# Side-chain swaps in a minibinder against a Cytophagales galectin

The target is a galectin from Cytophagales, or possibly one domain of it.

Target sequence: MIPAPSIEILADLTRPEHQGQQYDLHGMLHFERISLDNNTLTLKFQDNSATNIVSLIFHQVTPTRFAFMNIMDEFTWTLDLLYRGRVEVNGKLIELSEDGRGYFYVDFLEGQTIEFWAAGMEVKVGT

Starting minibinder: RRRRRQLVEIAPGKDPDGEPQVVFVFRNLKTGKDHVYYWSGDPFDLDDLKALQDSSDEDLREFLPQ

This is the structural model for those sequences.
Amino acid sequence: MIPAPSIEILADLTRPEHQGQQYDLHGMLHFERISLDNNTLTLKFQDNSATNIVSLIFHQVTPTRFAFMNIMDEFTWTLDLLYRGRVEVNGKLIELSEDGRGYFYVDFLEGQTIEFWAAGMEVKVGT
Amino acid sequence: RRRRRQLVEIAPGKDPDGEPQVVFVFRNLKTGKDHVYYWSGDPFDLDDLKALQDSSDEDLREFLPQ
């Protein structure tokens, strides 16, 4: 597990590395689903053949905001942005951090959004 | 204690008629069984989720018809 405080603020998390291999969650893999289990939030991605399966697993999650809607004629969601965040107040970026947890933003091009606190992130490749 | 069910999955998908929907899976906390629901209405948010996790089975089916 990568502790959330060790993740650089505003760093682009859409290209995770696992065992020296980088995966492109925006351009090369397809988003499959969000899973929620025992305060664990998992974002699962795979290619068309399911040869490459990549999961981002967030631990000790508290959801704070999300919006889900279906855009007509769209059957999939495309990951746009994923980062540990700051909030902008009067043009000034303020770090969001609480009790060893960071604040995460997930935005899809189709308009779905998720925001949550998490203590850490893990990259898993495979089933 | 207050929660009757737990949201366990959110995904893009198709309903049985092939129309694009947001797919929700809720786990019934008494039985452990998972149930699939479809949503294509106005944006579904965290307040909607909290309300549905505590609601009766009848109210859930009215809000998220299958």

All structures and binding outcomes here were computed from models of the interface, and none was measured.

## F44I

The binder's loop residue F44 lay against the target's F66 and F68 and shared a backbone hydrogen bond with F68. The candidate carrying F44I ranked higher than the starting design and became the parent sequence. I44 kept both interactions with F68 but left F66, while the binder's L49 gained contact with F68. A smaller hydrophobic side chain may have let its neighbors settle more closely around that ring.

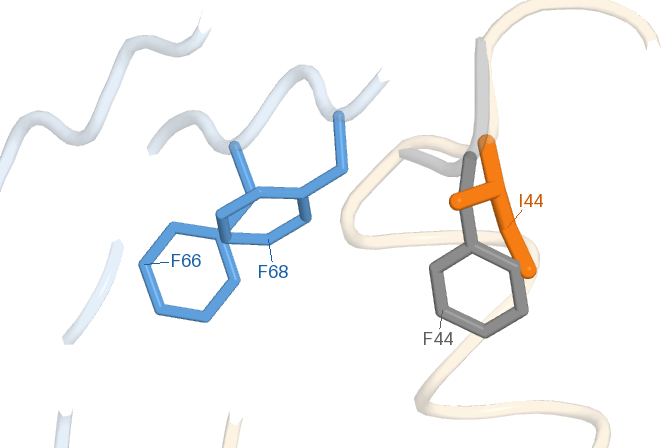
F44I beside the target's F66 and F68, with the old side chain gray, the new one orange and target residues blue. These views use one predicted model apiece and draw its polar contacts as dashes; the description keeps to bonds found in a majority of the models.

## P20I

P20, in the binder's second strand, touched the target's F75 and hydrogen-bonded to N70 through its backbone. P20I was predicted to bind worse than the parent sequence. Isoleucine preserved both interactions and also reached the target's E74, so the cost may have come from losing proline's backbone rigidity.

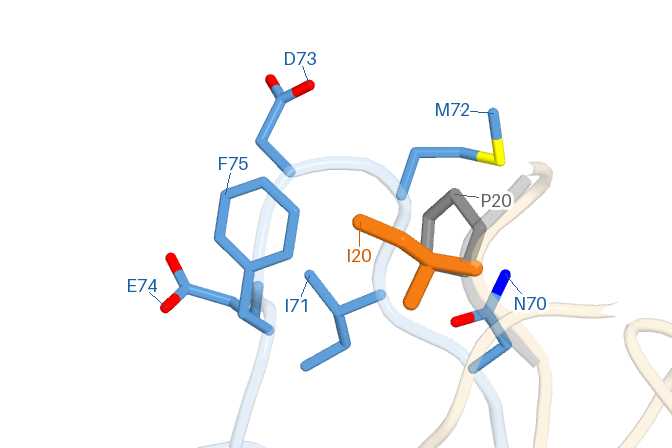
P20I with the target's N70 through F75.

## V22E and S40P

The binder's V22 rested on the target's F68 and W77, while its loop residue S40 only grazed N70. Together, V22E and S40P ranked far lower than the parent sequence, and the binder could not be placed reliably. A carboxylate among aromatic rings was a plausible cause, although proline could also have distorted the loop.

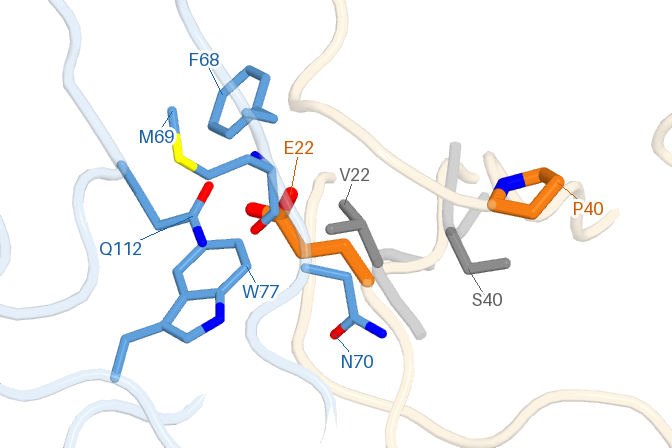
V22E and S40P laid onto the earlier pose, near the target's F68, N70 and W77.

## L7K and E19Q

L7, in the binder's first strand, contacted the target's L36, and E19 had no steady partner. With L7K and E19Q, the candidate scored about level with the parent sequence, which was retained. K7 lay against the target's D37, Q19 brushed F75, and the binder's V8 took up packing against L36. Elsewhere, losses included the backbone bond from I44 to the target's F68. Gains and losses may have roughly canceled.

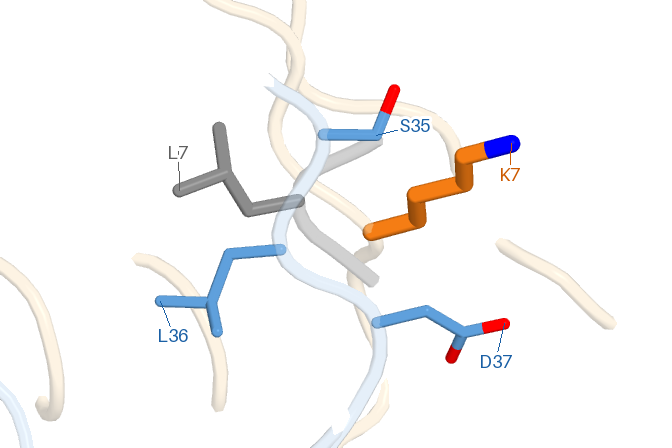
L7K near the target's S35, L36 and D37, with the old binder laid onto the new pose.

## I10F

The binder's I10 formed a backbone hydrogen bond with the target's I34 and nestled among I34, F66 and F68. I10F brought a large predicted loss, leaving no dependable model of the complex. The rigid ring may have fitted poorly where a branched aliphatic side chain had sat.

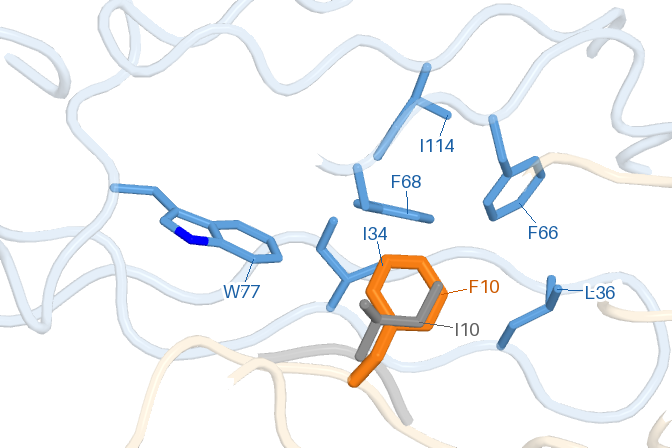
I10F among the target's I34, L36, F66, F68 and W77.

## I10W and P43W

This candidate paired I10W, at the same hydrophobic site, with P43W, in a binder loop that touched the target's M69. It came out behind the parent sequence in the prediction. W10 kept its contacts and added the target's L36, W77 and I114, while W43 spread over A67 to M69, G111 and Q112. However, the binder's L7, P12 and K14 lost contacts with L36, T76 and F75, respectively. The site could evidently hold a large ring in this combination, but perhaps only by displacing the rest of the strand.

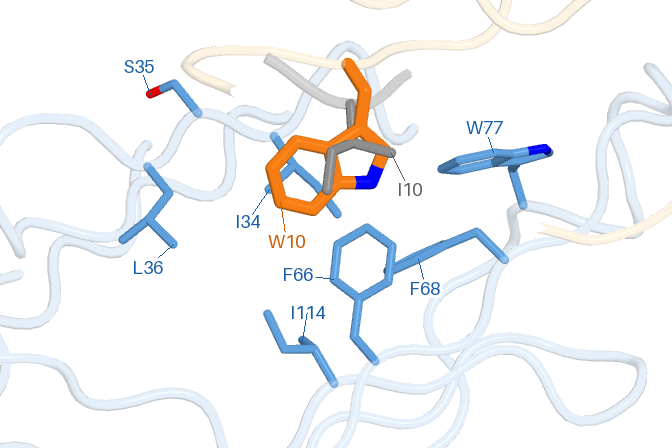
I10W with the target's I34, L36, F66, F68, W77 and I114.

## Q21Y

The binder's Q21 made only glancing contact with the target's N70. Q21Y scored below the parent sequence. Tyrosine touched N70 just as lightly, so the contacts did not explain the loss.

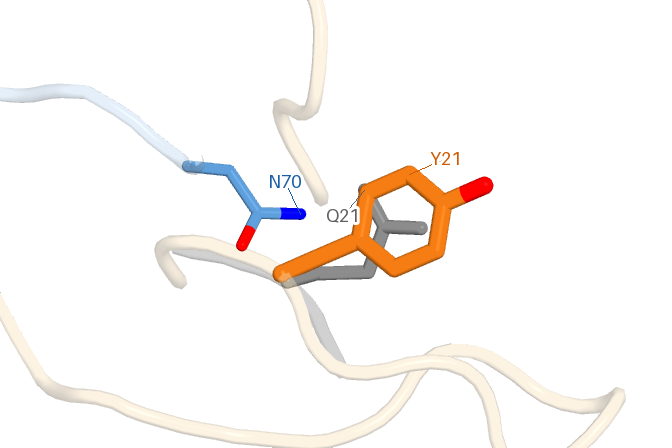
Q21Y near the target's N70.

## Q21Y and I44F

Here Q21Y was combined with I44F, which restored the original residue where isoleucine lay against the target's F68. The pair ranked lower than the parent sequence. F44 kept the packing and backbone bond, while the binder's L49 shifted from the target's F68 to F66. This was consistent with a preference for isoleucine, but Q21Y alone had already caused a predicted loss.

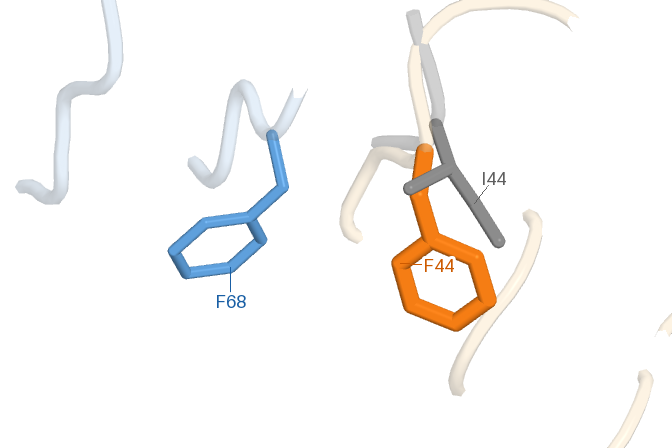
I44F beside the target's F68.

## L7N

L7N shortened the reach of the binder side chain that lay on the target's L36 and made it polar. The candidate was predicted to bind far worse than the parent sequence, and its placement was uncertain. Since lysine had been tolerated alongside E19Q, the position may have needed a substantial hydrocarbon portion, which leucine and lysine have and asparagine lacks.

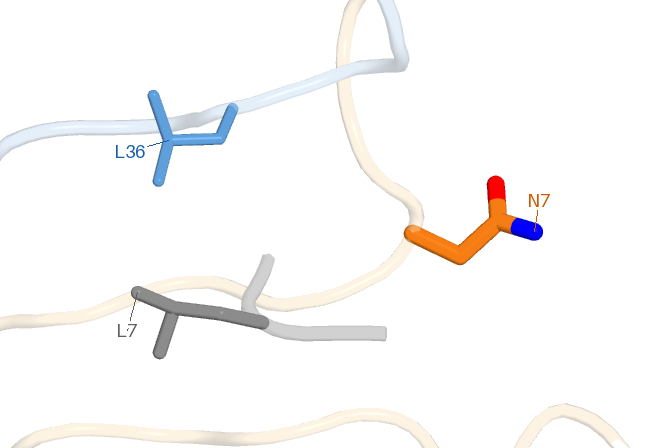
L7N laid onto the earlier pose, beside the target's L36.

## L46I

L46, in the binder's first helix, covered the target's P63, T64 and F66. L46I came out behind the parent sequence in the prediction, although it reached the same residues. Branching next to the backbone suits helices less well, which may have accounted for the loss.

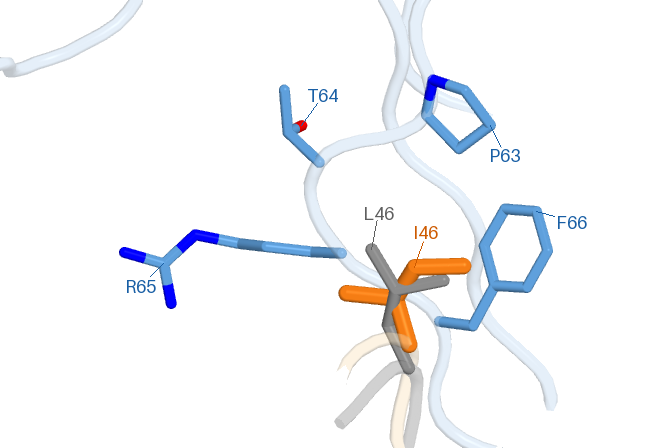
L46I against the target's P63, T64, R65 and F66.

## K14Q

The binder's K14 leaned against the target's F75. K14Q scored above the parent sequence and was carried forward with F44I. Glutamine kept the same partner, so the contacts offered no clear explanation. A neutral amide may have been easier to shield from water than a charged amine.

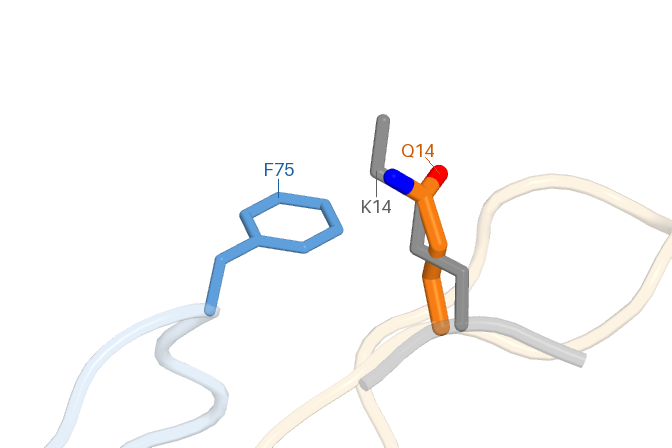
K14Q beside the target's F75.

## V8A and E9R

The binder's V8 shared a backbone hydrogen bond with the target's L36, and E9 formed a salt bridge with R33. V8A with E9R ranked far lower than the parent sequence and yielded no trustworthy arrangement. Arginine would be expected to repel R33, and alanine favors strands less than valine does, but neither swap was tested alone.

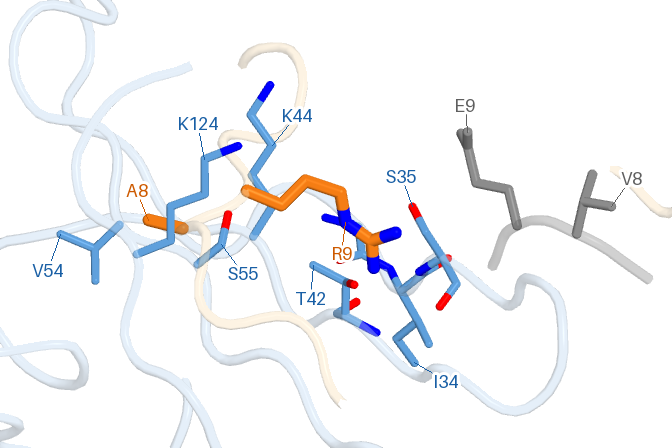
V8A and E9R laid onto the earlier pose, near the target's R33, I34 and S35.

## V8L

V8L changed only the binder residue whose backbone paired with the target's L36. The result was a predicted loss against the parent sequence. The hydrogen bond survived, suggesting that valine mattered for its strand-forming tendency.

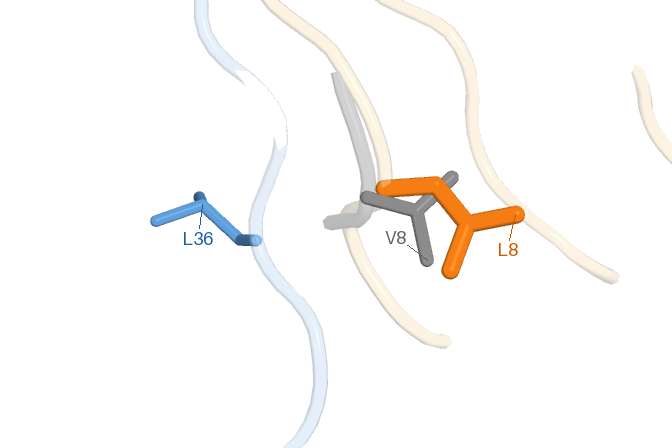
V8L opposite the target's L36.

## V22T

In the parent sequence, the binder's V22 touched the target's F68, M69 and W77. V22T was predicted to bind far worse. Threonine retained only W77, and the binder's P12 gained contact with F75. Because threonine has nearly valine's shape, the likely cost was a hydroxyl in hydrophobic surroundings, in keeping with the V22E candidate.

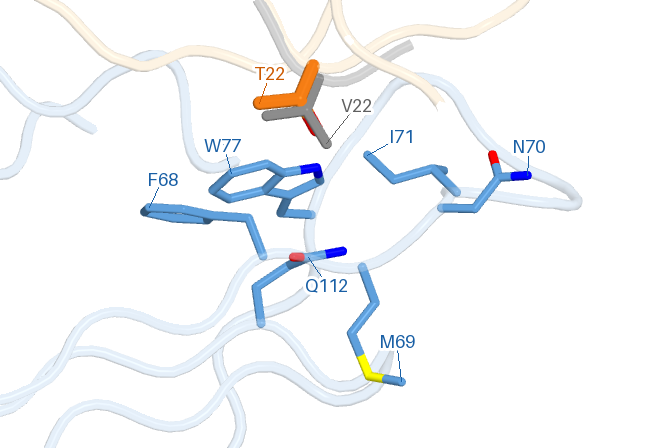
V22T among the target's F68, M69, N70 and W77.

## A11E

The binder's A11 sat against the target's R33. A11E scored far below the parent sequence. E11 formed a salt bridge with R33, but the binder's E9 lost its packing against that residue. The glutamates may have competed for one arginine, with the target's nearby E32 adding repulsion.

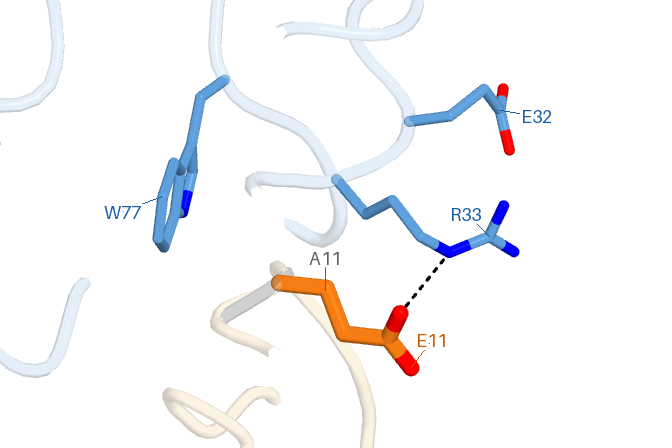
A11E with the target's E32, R33 and W77.

## P43K and L49I

The binder's P43 touched the target's M69, and its helix residue L49 touched F68. With P43K and L49I, the candidate ranked higher and became the parent sequence. K43 reached both A67 and M69, and I49 spanned F66 and F68, while the binder's V22 traded F68 for N70. Broader coverage of this hydrophobic patch probably helped, though the credit could not be divided between the swaps.

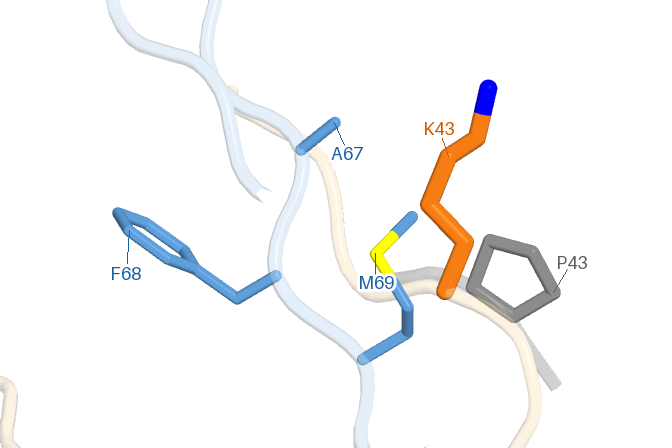
P43K beside the target's A67, F68 and M69.

## V22T and W39F

The binder's V22 now contacted the target's M69, N70 and W77, while W39, in its third strand, skimmed F68 and N70. V22T with W39F came out far behind the parent sequence in the prediction, with no reliable binding geometry. V22T alone had caused a large predicted loss earlier, so the effect of W39F remained unknown.

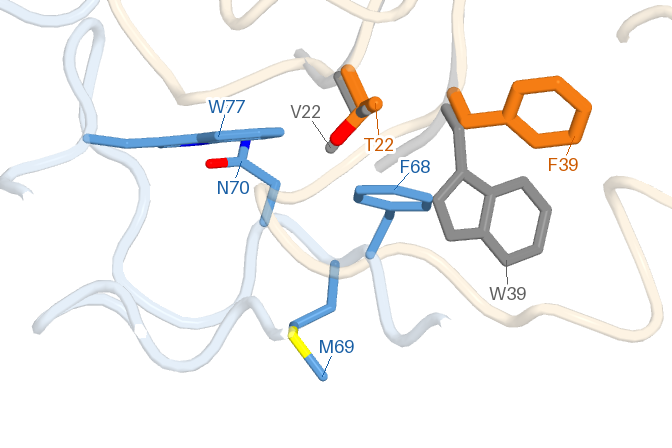
V22T and W39F laid onto the earlier pose, near the target's F68, M69, N70 and W77.

## The resulting design

The best design carried K14Q, P43K, F44I and L49I. It ranked far higher than the starting minibinder, and its interface was modeled with confidence.

Final sequence: RRRRRQLVEIAPGQDPDGEPQVVFVFRNLKTGKDHVYYWSGDKIDLDDIKALQDSSDEDLREFLPQ

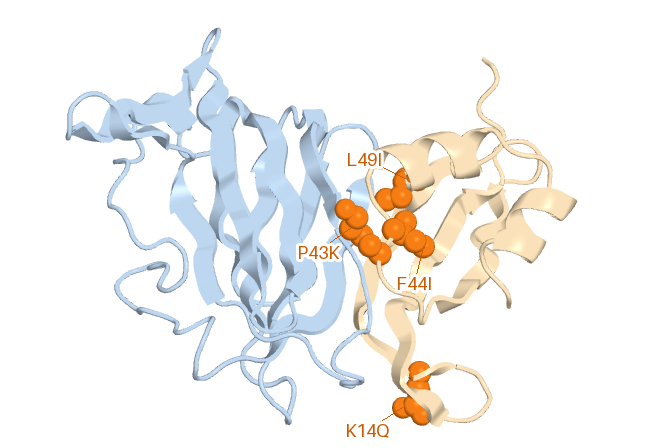
The final complex, with the target pale blue, the binder pale orange and the changed side chains as orange spheres.

## What this target wants from a binder

The predictions favored a binder strand paired with the target's I34 and L36 through the backbones of I10 and V8. Along that strand, they favored a hydrocarbon-rich side chain at position 7, valine at 8, isoleucine at 10, and E9 facing the target's R33 with a small alanine at 11.

Around the target's M69, F75 and W77, the favored binder residues were neutral Q14, rigid P20 and nonpolar V22. The binder's P12 and F24, never varied, also lay against aromatic target residues. Over the target's P63 to M69, the models favored L46, I44 with its backbone bond to F68, and K43 together with I49.

The predictions argued against polar side chains at binder position 22, aromatic rings at 10, asparagine at 7, tyrosine at 21 and an extra acid at 11. They also disfavored pairing alanine at 8 with arginine at 9. Added contacts, even a salt bridge, did not ensure a predicted gain, particularly when existing ones were displaced.